# Fitting a minibinder to an arginine-rich helical surface

How does a small protein grip a surface where long, charged arginines lie among leucines and a tryptophan? The nonpolar groups favor burial, while the charges resist losing water unless they find polar partners. This is the problem posed by a mostly helical site on the DUF7079 domain-containing protein from Xanthomonas.

Target sequence: MNDGDLAARREVWAALSELYLDDDVAARHAHITAVLAASPYAAETLRRMLLHDVHPRLAPNLLSVAGVWQGFDHAWLSAAILRGEGVQRWSAWRTRAYPREQWRLLLPRLLALRAQG

Starting binder, 68 residues: MYDFPERDYTLGEALDKLEYVADGRYVVEEALEQGRTLTPEELRYVRVMVEEAAFVVRRYLEQQAAAQ

Predicted structure:
Amino acid sequence: MNDGDLAARREVWAALSELYLDDDVAARHAHITAVLAASPYAAETLRRMLLHDVHPRLAPNLLSVAGVWQGFDHAWLSAAILRGEGVQRWSAWRTRAYPREQWRLLLPRLLALRAQG
Amino acid sequence: MYDFPERDYTLGEALDKLEYVADGRYVVEEALEQGRTLTPEELRYVRVMVEEAAFVVRRYLEQQAAAQ
């Protein structure tokens, strides 16, 4: 993996992480979609990055009473993904409907945005 | 050409693939709402989801038949 690809993955991971903030996530969809649409990855690859890279590591925040609302540590997230660490299987399984629902909302808009442009 | 892993799949994995196929309808609906046809990327995404689901469901059913 070259430096350009790593930088692009980090940008995608950071954007996808915004889905897990204890904040108004719906208000972030436009920004998240724009980042995903600008990325060099096919939509199927972006889906896998959400489901397999981001969700399993950030799912616990969906179950927390006082979750992270300002932003996740992007350096930690990227390092954990690259090393294959930080997967929280029980939380990921329990909340598995969430990333599917978010993907359902983002996908048509990211592809429509790419079509425009 | 999509190569899907030739391994055993769970019922949950098969159902998950079907849910993603169903969600593909929103890609079509968005394009229709904008008055346009699907792009090659949109078509590819929908096709890959259908082909993957068909492969995974068939493997799961073959596993179940072999286990009887």
């Amino acid at each position: 993996m070259n430096d350009g690809d790593l930088a692009a993955r980090r940008e995608v991971w950071a954007a996808l992480s915004e889905l897990y903030l204890d904040d108004d996530v719906a208000a972030r969809h436009a920004h998240i979609t724009a980042v995903l649409a600008a990325s060099p990855y096919a939509a199927e690859t972006l889906r896998r990055m959400l489901l397999h890279d981001v969700h399993p590591r950030l799912a616990p925040n969906l179950l927390s009473v006082a979750g992270v609302w300002q932003g996740f540590d992007h350096a930690w997230l990227s390092a954990a993904i690259l090393r294959g660490e930080g997967v929280q299987r029980w939380s990921a399984w329990r909340t598995r409907a969430y990333p599917r629902e978010q993907w359902r909302l983002l996908l048509p808009r990211l592809l429509a945005l790419r079509a425009q442009g | 050409m999509y190569d899907f892993p030739e391994r055993d799949y769970t019922l949950g994995e098969a159902l998950d693939k079907l849910e993603y196929v169903a969600d593909g309808r929103y890609v079509v609906e968005e394009a229709l709402e904008q008055g346009r046809t699907l792009t090659p990327e949109e078509l590819r995404y929908v096709r890959v989801m259908v082909e993957e689901a068909a492969f995974v469901v068939r493997r799961y059913l073959e596993q179940q038949a072999a286990a009887q």

Each step compares a variant with the baseline, the best design up to that point. All structures and effects here are computed, so they are plausible predictions that no measurement has confirmed. Substitutions are always in the binder, which faces the target with two helices.

## 1. What does Y26->E + T39->F do?

Binder Y26, in helix 1, rests against target R104, and the loop residue T39 against target A115. The predicted effect is strongly negative. The variant has no reliable placement on the target, so contacts cannot show whether the new charge or the bulkier loop is responsible. The start remains the baseline.

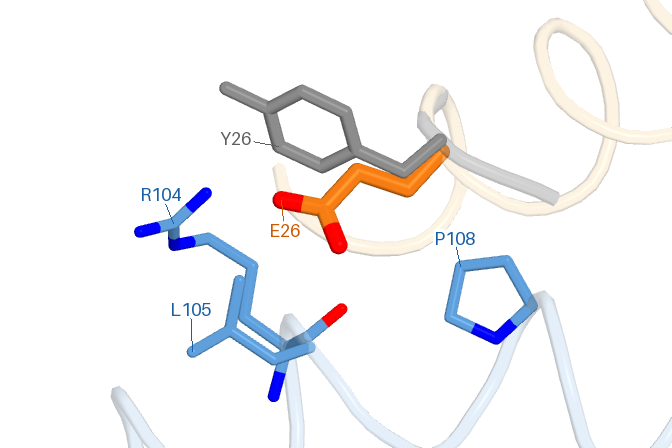
Y26->E is overlaid on the baseline pose, with the old side chain gray, the new one orange, and target R104, L105 and P108 blue. In every panel, a dashed line is a polar contact in that particular model; only those that persist from model to model count as bonds in the text.

## 2. How does E19->Q + T39->Y fare?

In helix 1, binder E19 forms a salt bridge with target R100, while binder T39 meets target A115. This pair is predicted to impair binding severely and is dropped. No clear complex emerges. Both variants with an aromatic residue at 39 fare poorly, which may reflect crowding, but neither separates it from its companion substitution.

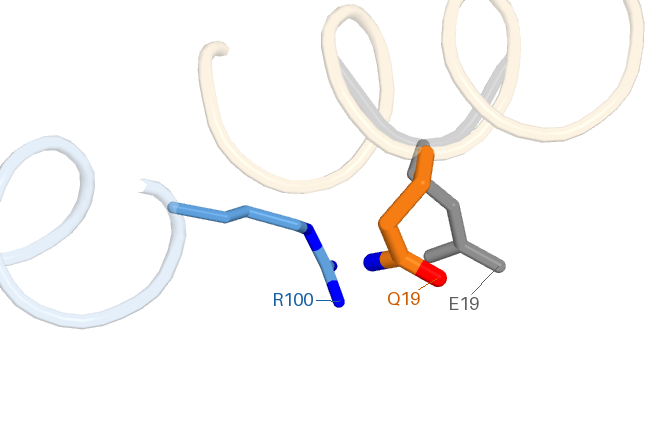
E19->Q is overlaid on the baseline pose beside target R100.

## 3. What follows from E30->Q + E41->L?

Binder E30, in helix 1, touches target P108 and pairs with target R109. Binder E41, in helix 2, touches target L111 and pairs with target R114. The predicted effect is large and negative, so the baseline stays. The binding geometry is uncertain, though removing two acids that face arginines plausibly weakens attraction.

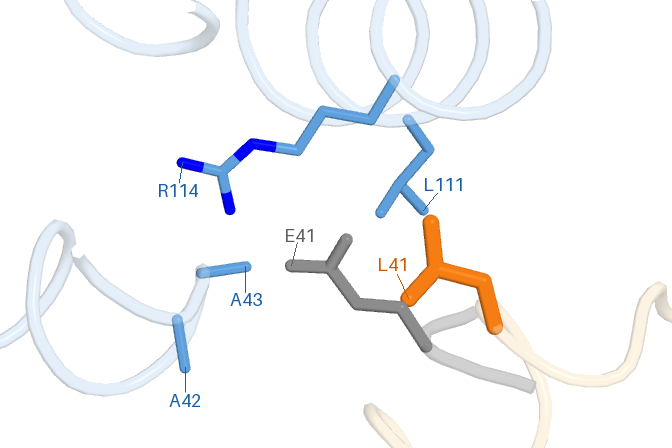
E41->L is shown with target A42, A43, L111 and R114.

## 4. What about E30->Q + Y45->M?

Binder E30 pairs with target R109, while Y45, in helix 2, covers target A43, E44 and L107 and hydrogen-bonds to target W103. The substitutions are predicted to impair binding greatly, and neither is kept. No dependable pose results. Methionine has neither tyrosine's flat ring nor its hydroxyl, a possible cost that cannot be separated from the change at 30.

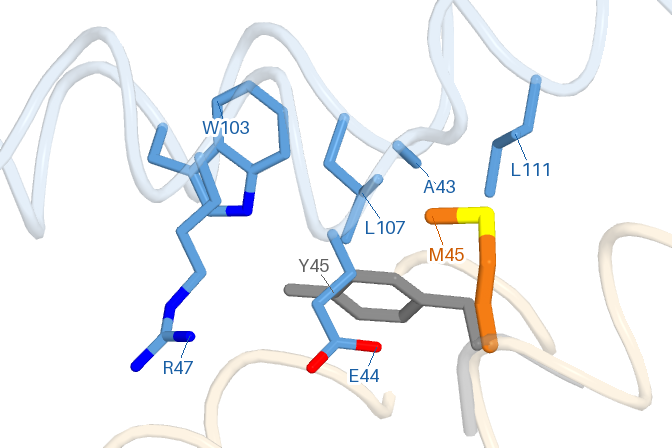
Y45->M is overlaid on the baseline pose among target A43, E44, W103 and L107.

## 5. What happens with E19->M + E42->V?

Binder E19 pairs with target R100, and E42, in helix 2, leans on target L111. The predicted effect is sharply negative, leaving the baseline in place. The model cannot settle where this variant sits. As in step 2, position 19 loses its charge, but either substitution could account for the result.

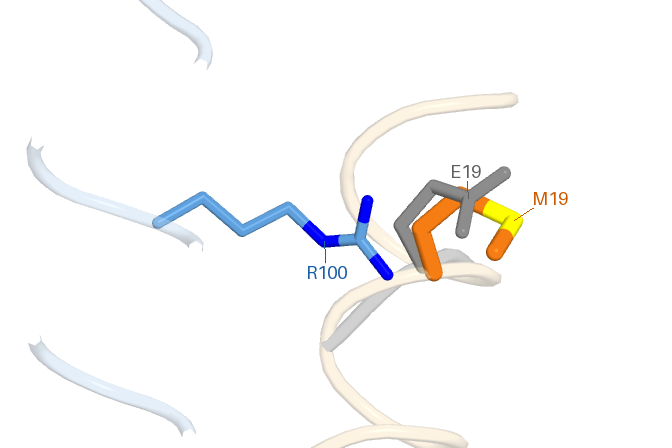
E19->M is overlaid on the baseline pose next to target R100.

## 6. How does E30->R + M49->I compare?

Binder E30 lies against target P108 and pairs with target R109, while M49, in helix 2, rests on target R47. Together the substitutions are predicted to improve binding greatly, and the variant becomes the baseline.

Binder R30 keeps the proline contact without the salt bridge, and I49 only grazes target R47. That bridge therefore seems dispensable, but these contacts do not explain the gain, and neither substitution can claim it alone.

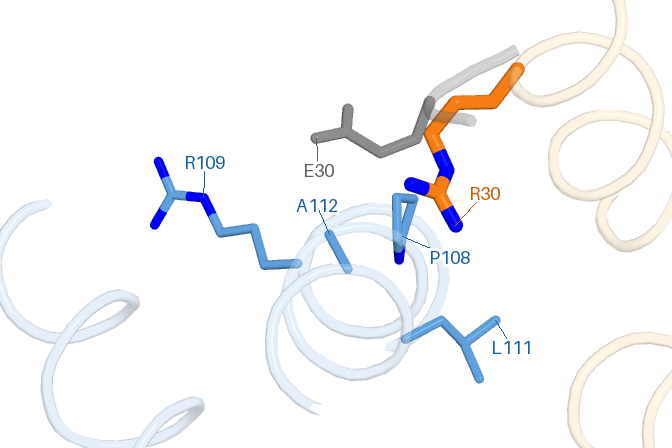
E30->R is shown with target P108, R109, L111 and A112.

## 7. What does Y20->N + Y26->D do?

Binder Y20, in helix 1, spreads across target R47, L51, R100 and W103, and binder Y26 meets target R104. The predicted effect is strongly negative, so both tyrosines stay.

Binder N20 hydrogen-bonds to target R47 and R100, and binder D26 pairs with target R104. However, binder D23 and V27 lose their packing against target R104 and L111, respectively. Aspartate is short and a poor helix former, so position 26 may contribute to the loss.

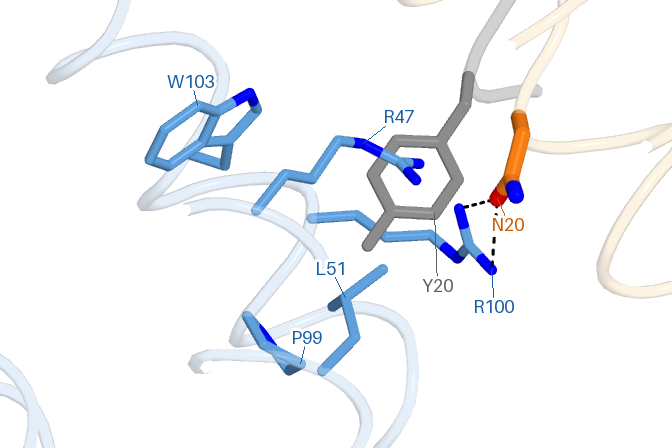
Y20->N is shown among target R47, L51, R100 and W103.

## 8. What comes of D23->Y + E41->D?

Binder D23, in helix 1, touches target R104. Binder E41 now hydrogen-bonds to the backbone of target A43, besides contacting target L111 and R114. This combination is predicted to impair binding badly and is set aside. Its placement is unresolved. A shorter acid at 41 might not reach its partners, or a ring at 23 might crowd the site.

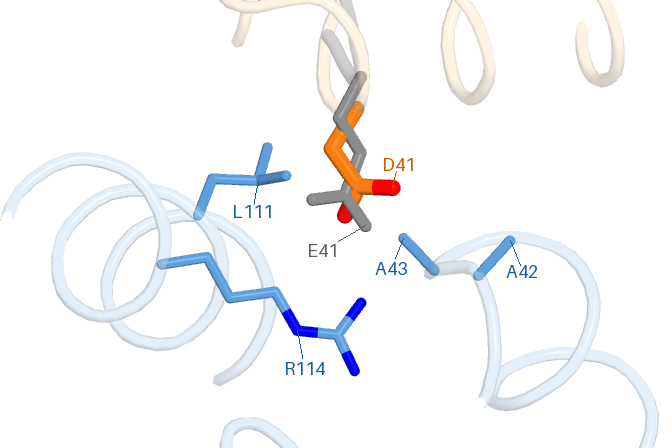
E41->D is overlaid on the baseline pose near target A42, A43, L111 and R114.

## 9. How does Y45->E + E52->Y fare?

Binder Y45 nestles among target A43, E44, R47, W103 and L107, and E52, further along helix 2, pairs with target R47. A large negative effect is predicted, and the baseline holds. No trustworthy pose is available, but the pair plausibly trades broad ring packing for repulsion near target E44 while also giving up a salt bridge.

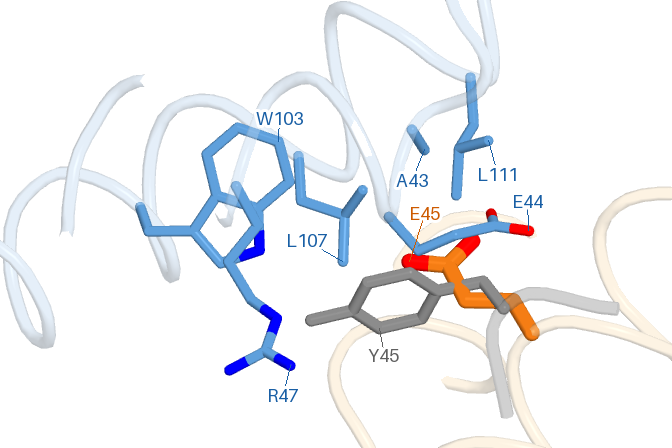
Y45->E is overlaid on the baseline pose among target A43, E44, R47, W103 and L107.

## 10. What about Y2->N + G12->S?

Binder Y2, in the N-terminal loop, brushes target E44, and G12, in helix 1, brushes target W93. The predicted effect is roughly neutral, and the baseline is retained. Binder N2 has no lasting partner, S12 skims target W93 and R96, and binder T39 gains contact with target A115. The substituted side chains probably engage too lightly to matter here.

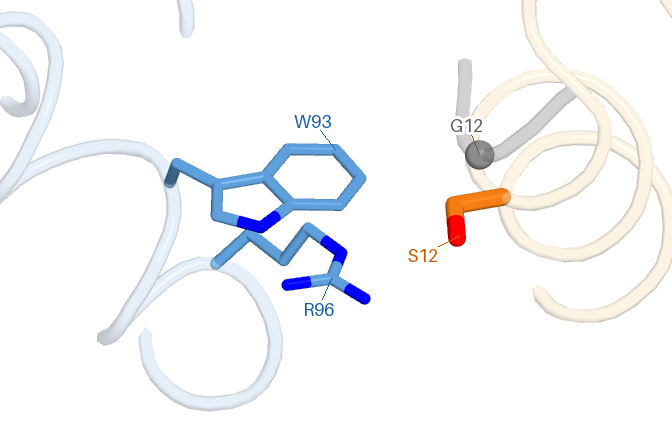
G12->S is shown beside target W93 and R96.

## 11. What happens with Y2->P + Y26->E?

Binder Y2 only just reaches target E44, while binder Y26 lies along target R104. The predicted effect is positive, and both substitutions enter the baseline.

Binder P2 grazes target R48, and E26 keeps the packing against target R104 while adding a salt bridge. Glutamate's reach and charge plausibly suit that arginine, although proline may contribute too. The same glutamate appears in step 1, so its companion substitution or the surrounding sequence seems to matter.

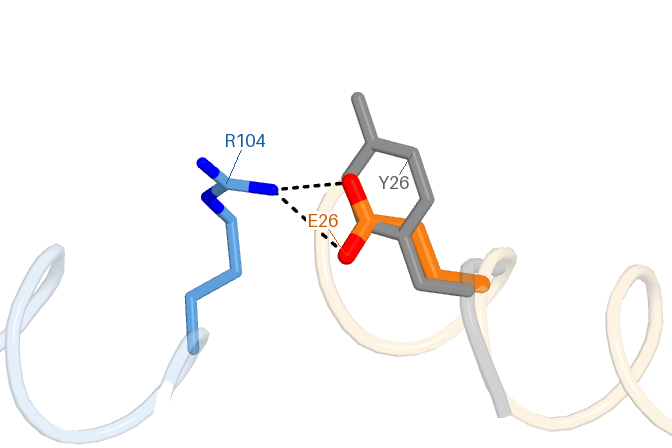
Y26->E is shown with target R104.

## 12. What follows from Y20->N + E26->D?

Binder Y20 contacts target R47, L51 and R100 and hydrogen-bonds to the backbone of that last residue. Binder E26 pairs with target R104. The change is predicted to impair binding heavily and is not kept.

Binder N20 again hydrogen-bonds to target R47 and R100, but D26 scarcely reaches target R104. Binder D23 also leaves target R100 and R104 for target R47. The shorter acid at 26 is a reasonable suspect, though it is not tested alone.

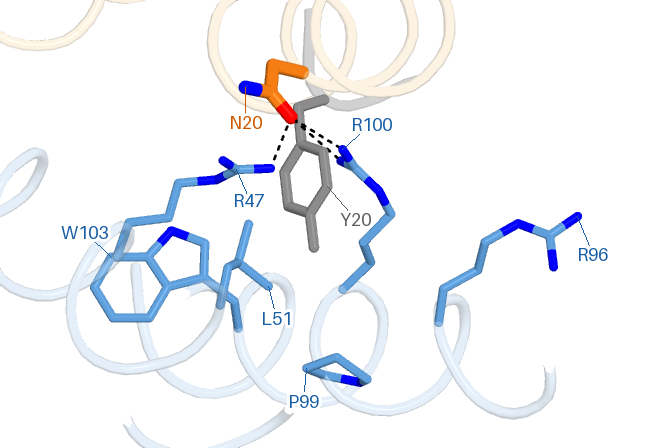
Y20->N is shown near target R47, L51, R100 and W103.

## 13. How does P2->I + Y20->F compare?

Binder P2 lightly touches target R48, and binder Y20 combines ring packing with a hydrogen bond to the backbone of target R100. The predicted effect is strongly negative, and the baseline stands.

Binder I2 finds no steady contact. Binder F20 still rests on target R47, L51 and R100 but cannot form the hydrogen bond. This suggests that position 20 needs a polar group, although losing the proline may also count.

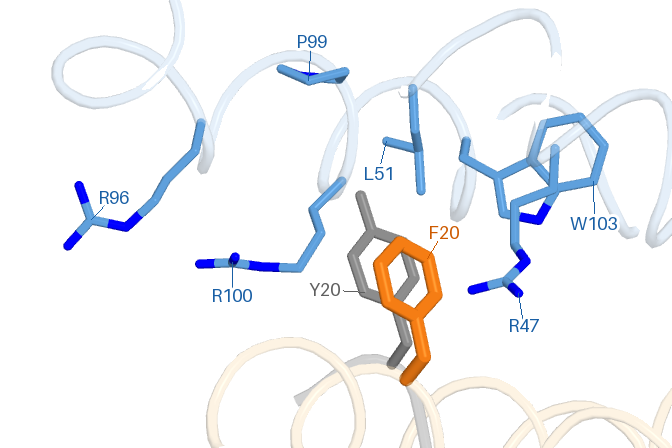
Y20->F is shown among target R47, L51, R100 and W103.

## 14. What does G12->V + Y45->H do?

Binder G12 skims target W93, while binder Y45 packs broadly and hydrogen-bonds to target W103. The pair is predicted to impair binding severely and is discarded. No convincing arrangement is found. Histidine may be too small to replace tyrosine, or branched valine may disturb helix 1.

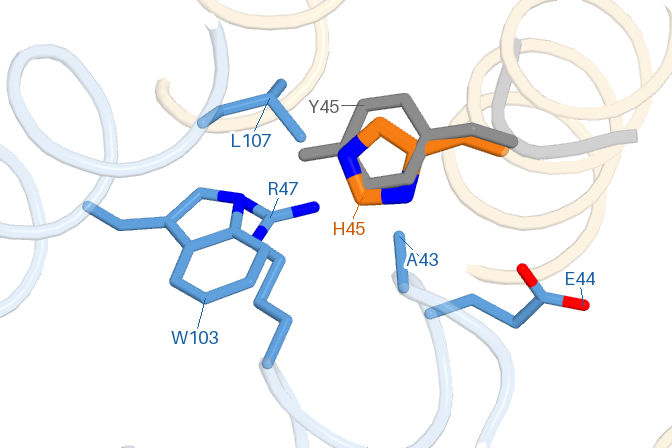
Y45->H is shown with target A43, E44, R47, W103 and L107.

## 15. What comes of Y20->N + I49->S?

Binder Y20 covers target R47, L51 and R100, whereas binder I49 hardly meets target R47. These substitutions are predicted to improve binding, and both are carried forward.

Binder N20 and S49 hydrogen-bond to target R47 from separate helices, and N20 also bonds to target R100. Binder D16 engages target H52 and R100, while binder E19 and D23 lose their salt bridges to the latter. Binder K17 no longer holds its positive charge near target R47. Asparagine may work here because serine completes a polar network, or because position 26 holds glutamate instead of the aspartate of steps 7 and 12.

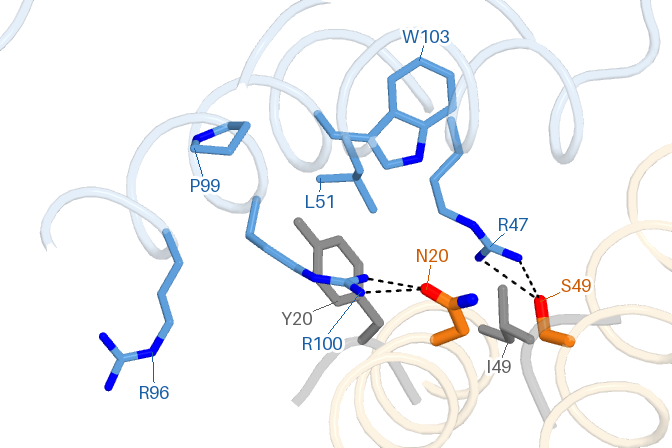
Y20->N + I49->S is shown with target R47, L51, R100 and W103.

## 16. How does N20->Y + R44->T fare?

Binder N20 links target R47 and R100, and binder R44, in helix 2, forms a salt bridge with target E44. The predicted effect is large and negative, so neither substitution stays.

Binder Y20 rests on target E44 and R47, while binder T44 makes only faint contact with target E44. Binder D16 loses its hydrogen bonds to target H52 and R100, and binder K17 again approaches target R47. Both the lost salt bridge and the disrupted network may contribute.

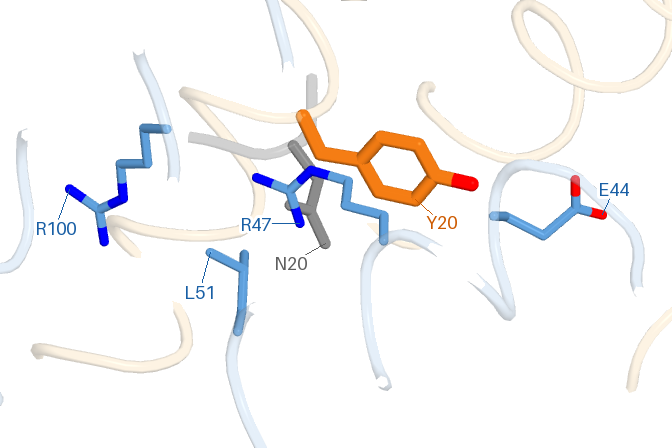
N20->Y is shown beside target E44, R47, L51 and R100.

## Which design comes out best?

The variant from step 15 leads the series, with a strongly positive predicted effect relative to the start. Its net substitutions are Y2->P + Y20->N + Y26->E + E30->R + M49->S.

Final sequence: MPDFPERDYTLGEALDKLENVADGREVVERALEQGRTLTPEELRYVRVSVEEAAFVVRRYLEQQAAAQ

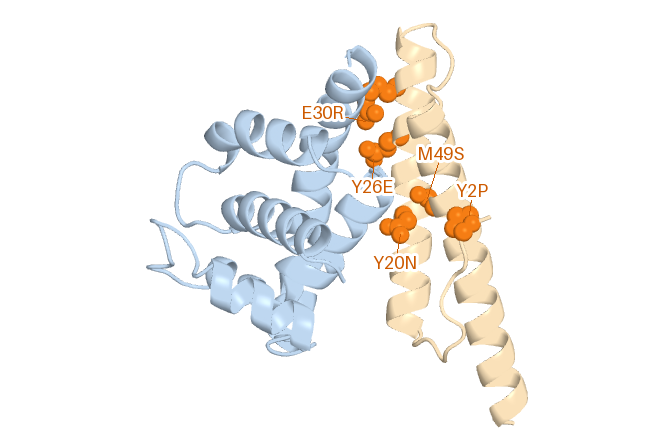
The whole final complex shows the target in pale blue and the binder in pale orange, with side chains that differ from the start as orange spheres.

## What does this target want from a binder?

The predictions favor polar partners for the target's arginines alongside an aromatic anchor. Binder Y45 supplies that anchor, covering target A43, E44, R47 and L107 and hydrogen-bonding to target R47 and W103. Small hydrogen-bonding side chains at binder positions 20 and 49 share target R47.

Around them, binder D16, D23, E41 and E52 pair with target R100, R47, R114 and R48, respectively, and binder R44 complements target E44. Long side chains at binder positions 26 and 30 lie against target R104 and P108, neither with a salt bridge in the final model.

The predictions disfavor variants that replace binder Y45 or R44, shorten the acids at 26 or 41, remove the charge at 19 or 41, put phenylalanine at 20, or add rings at 23 or 39. Because every step changes two residues, these preferences are best read as properties of combinations.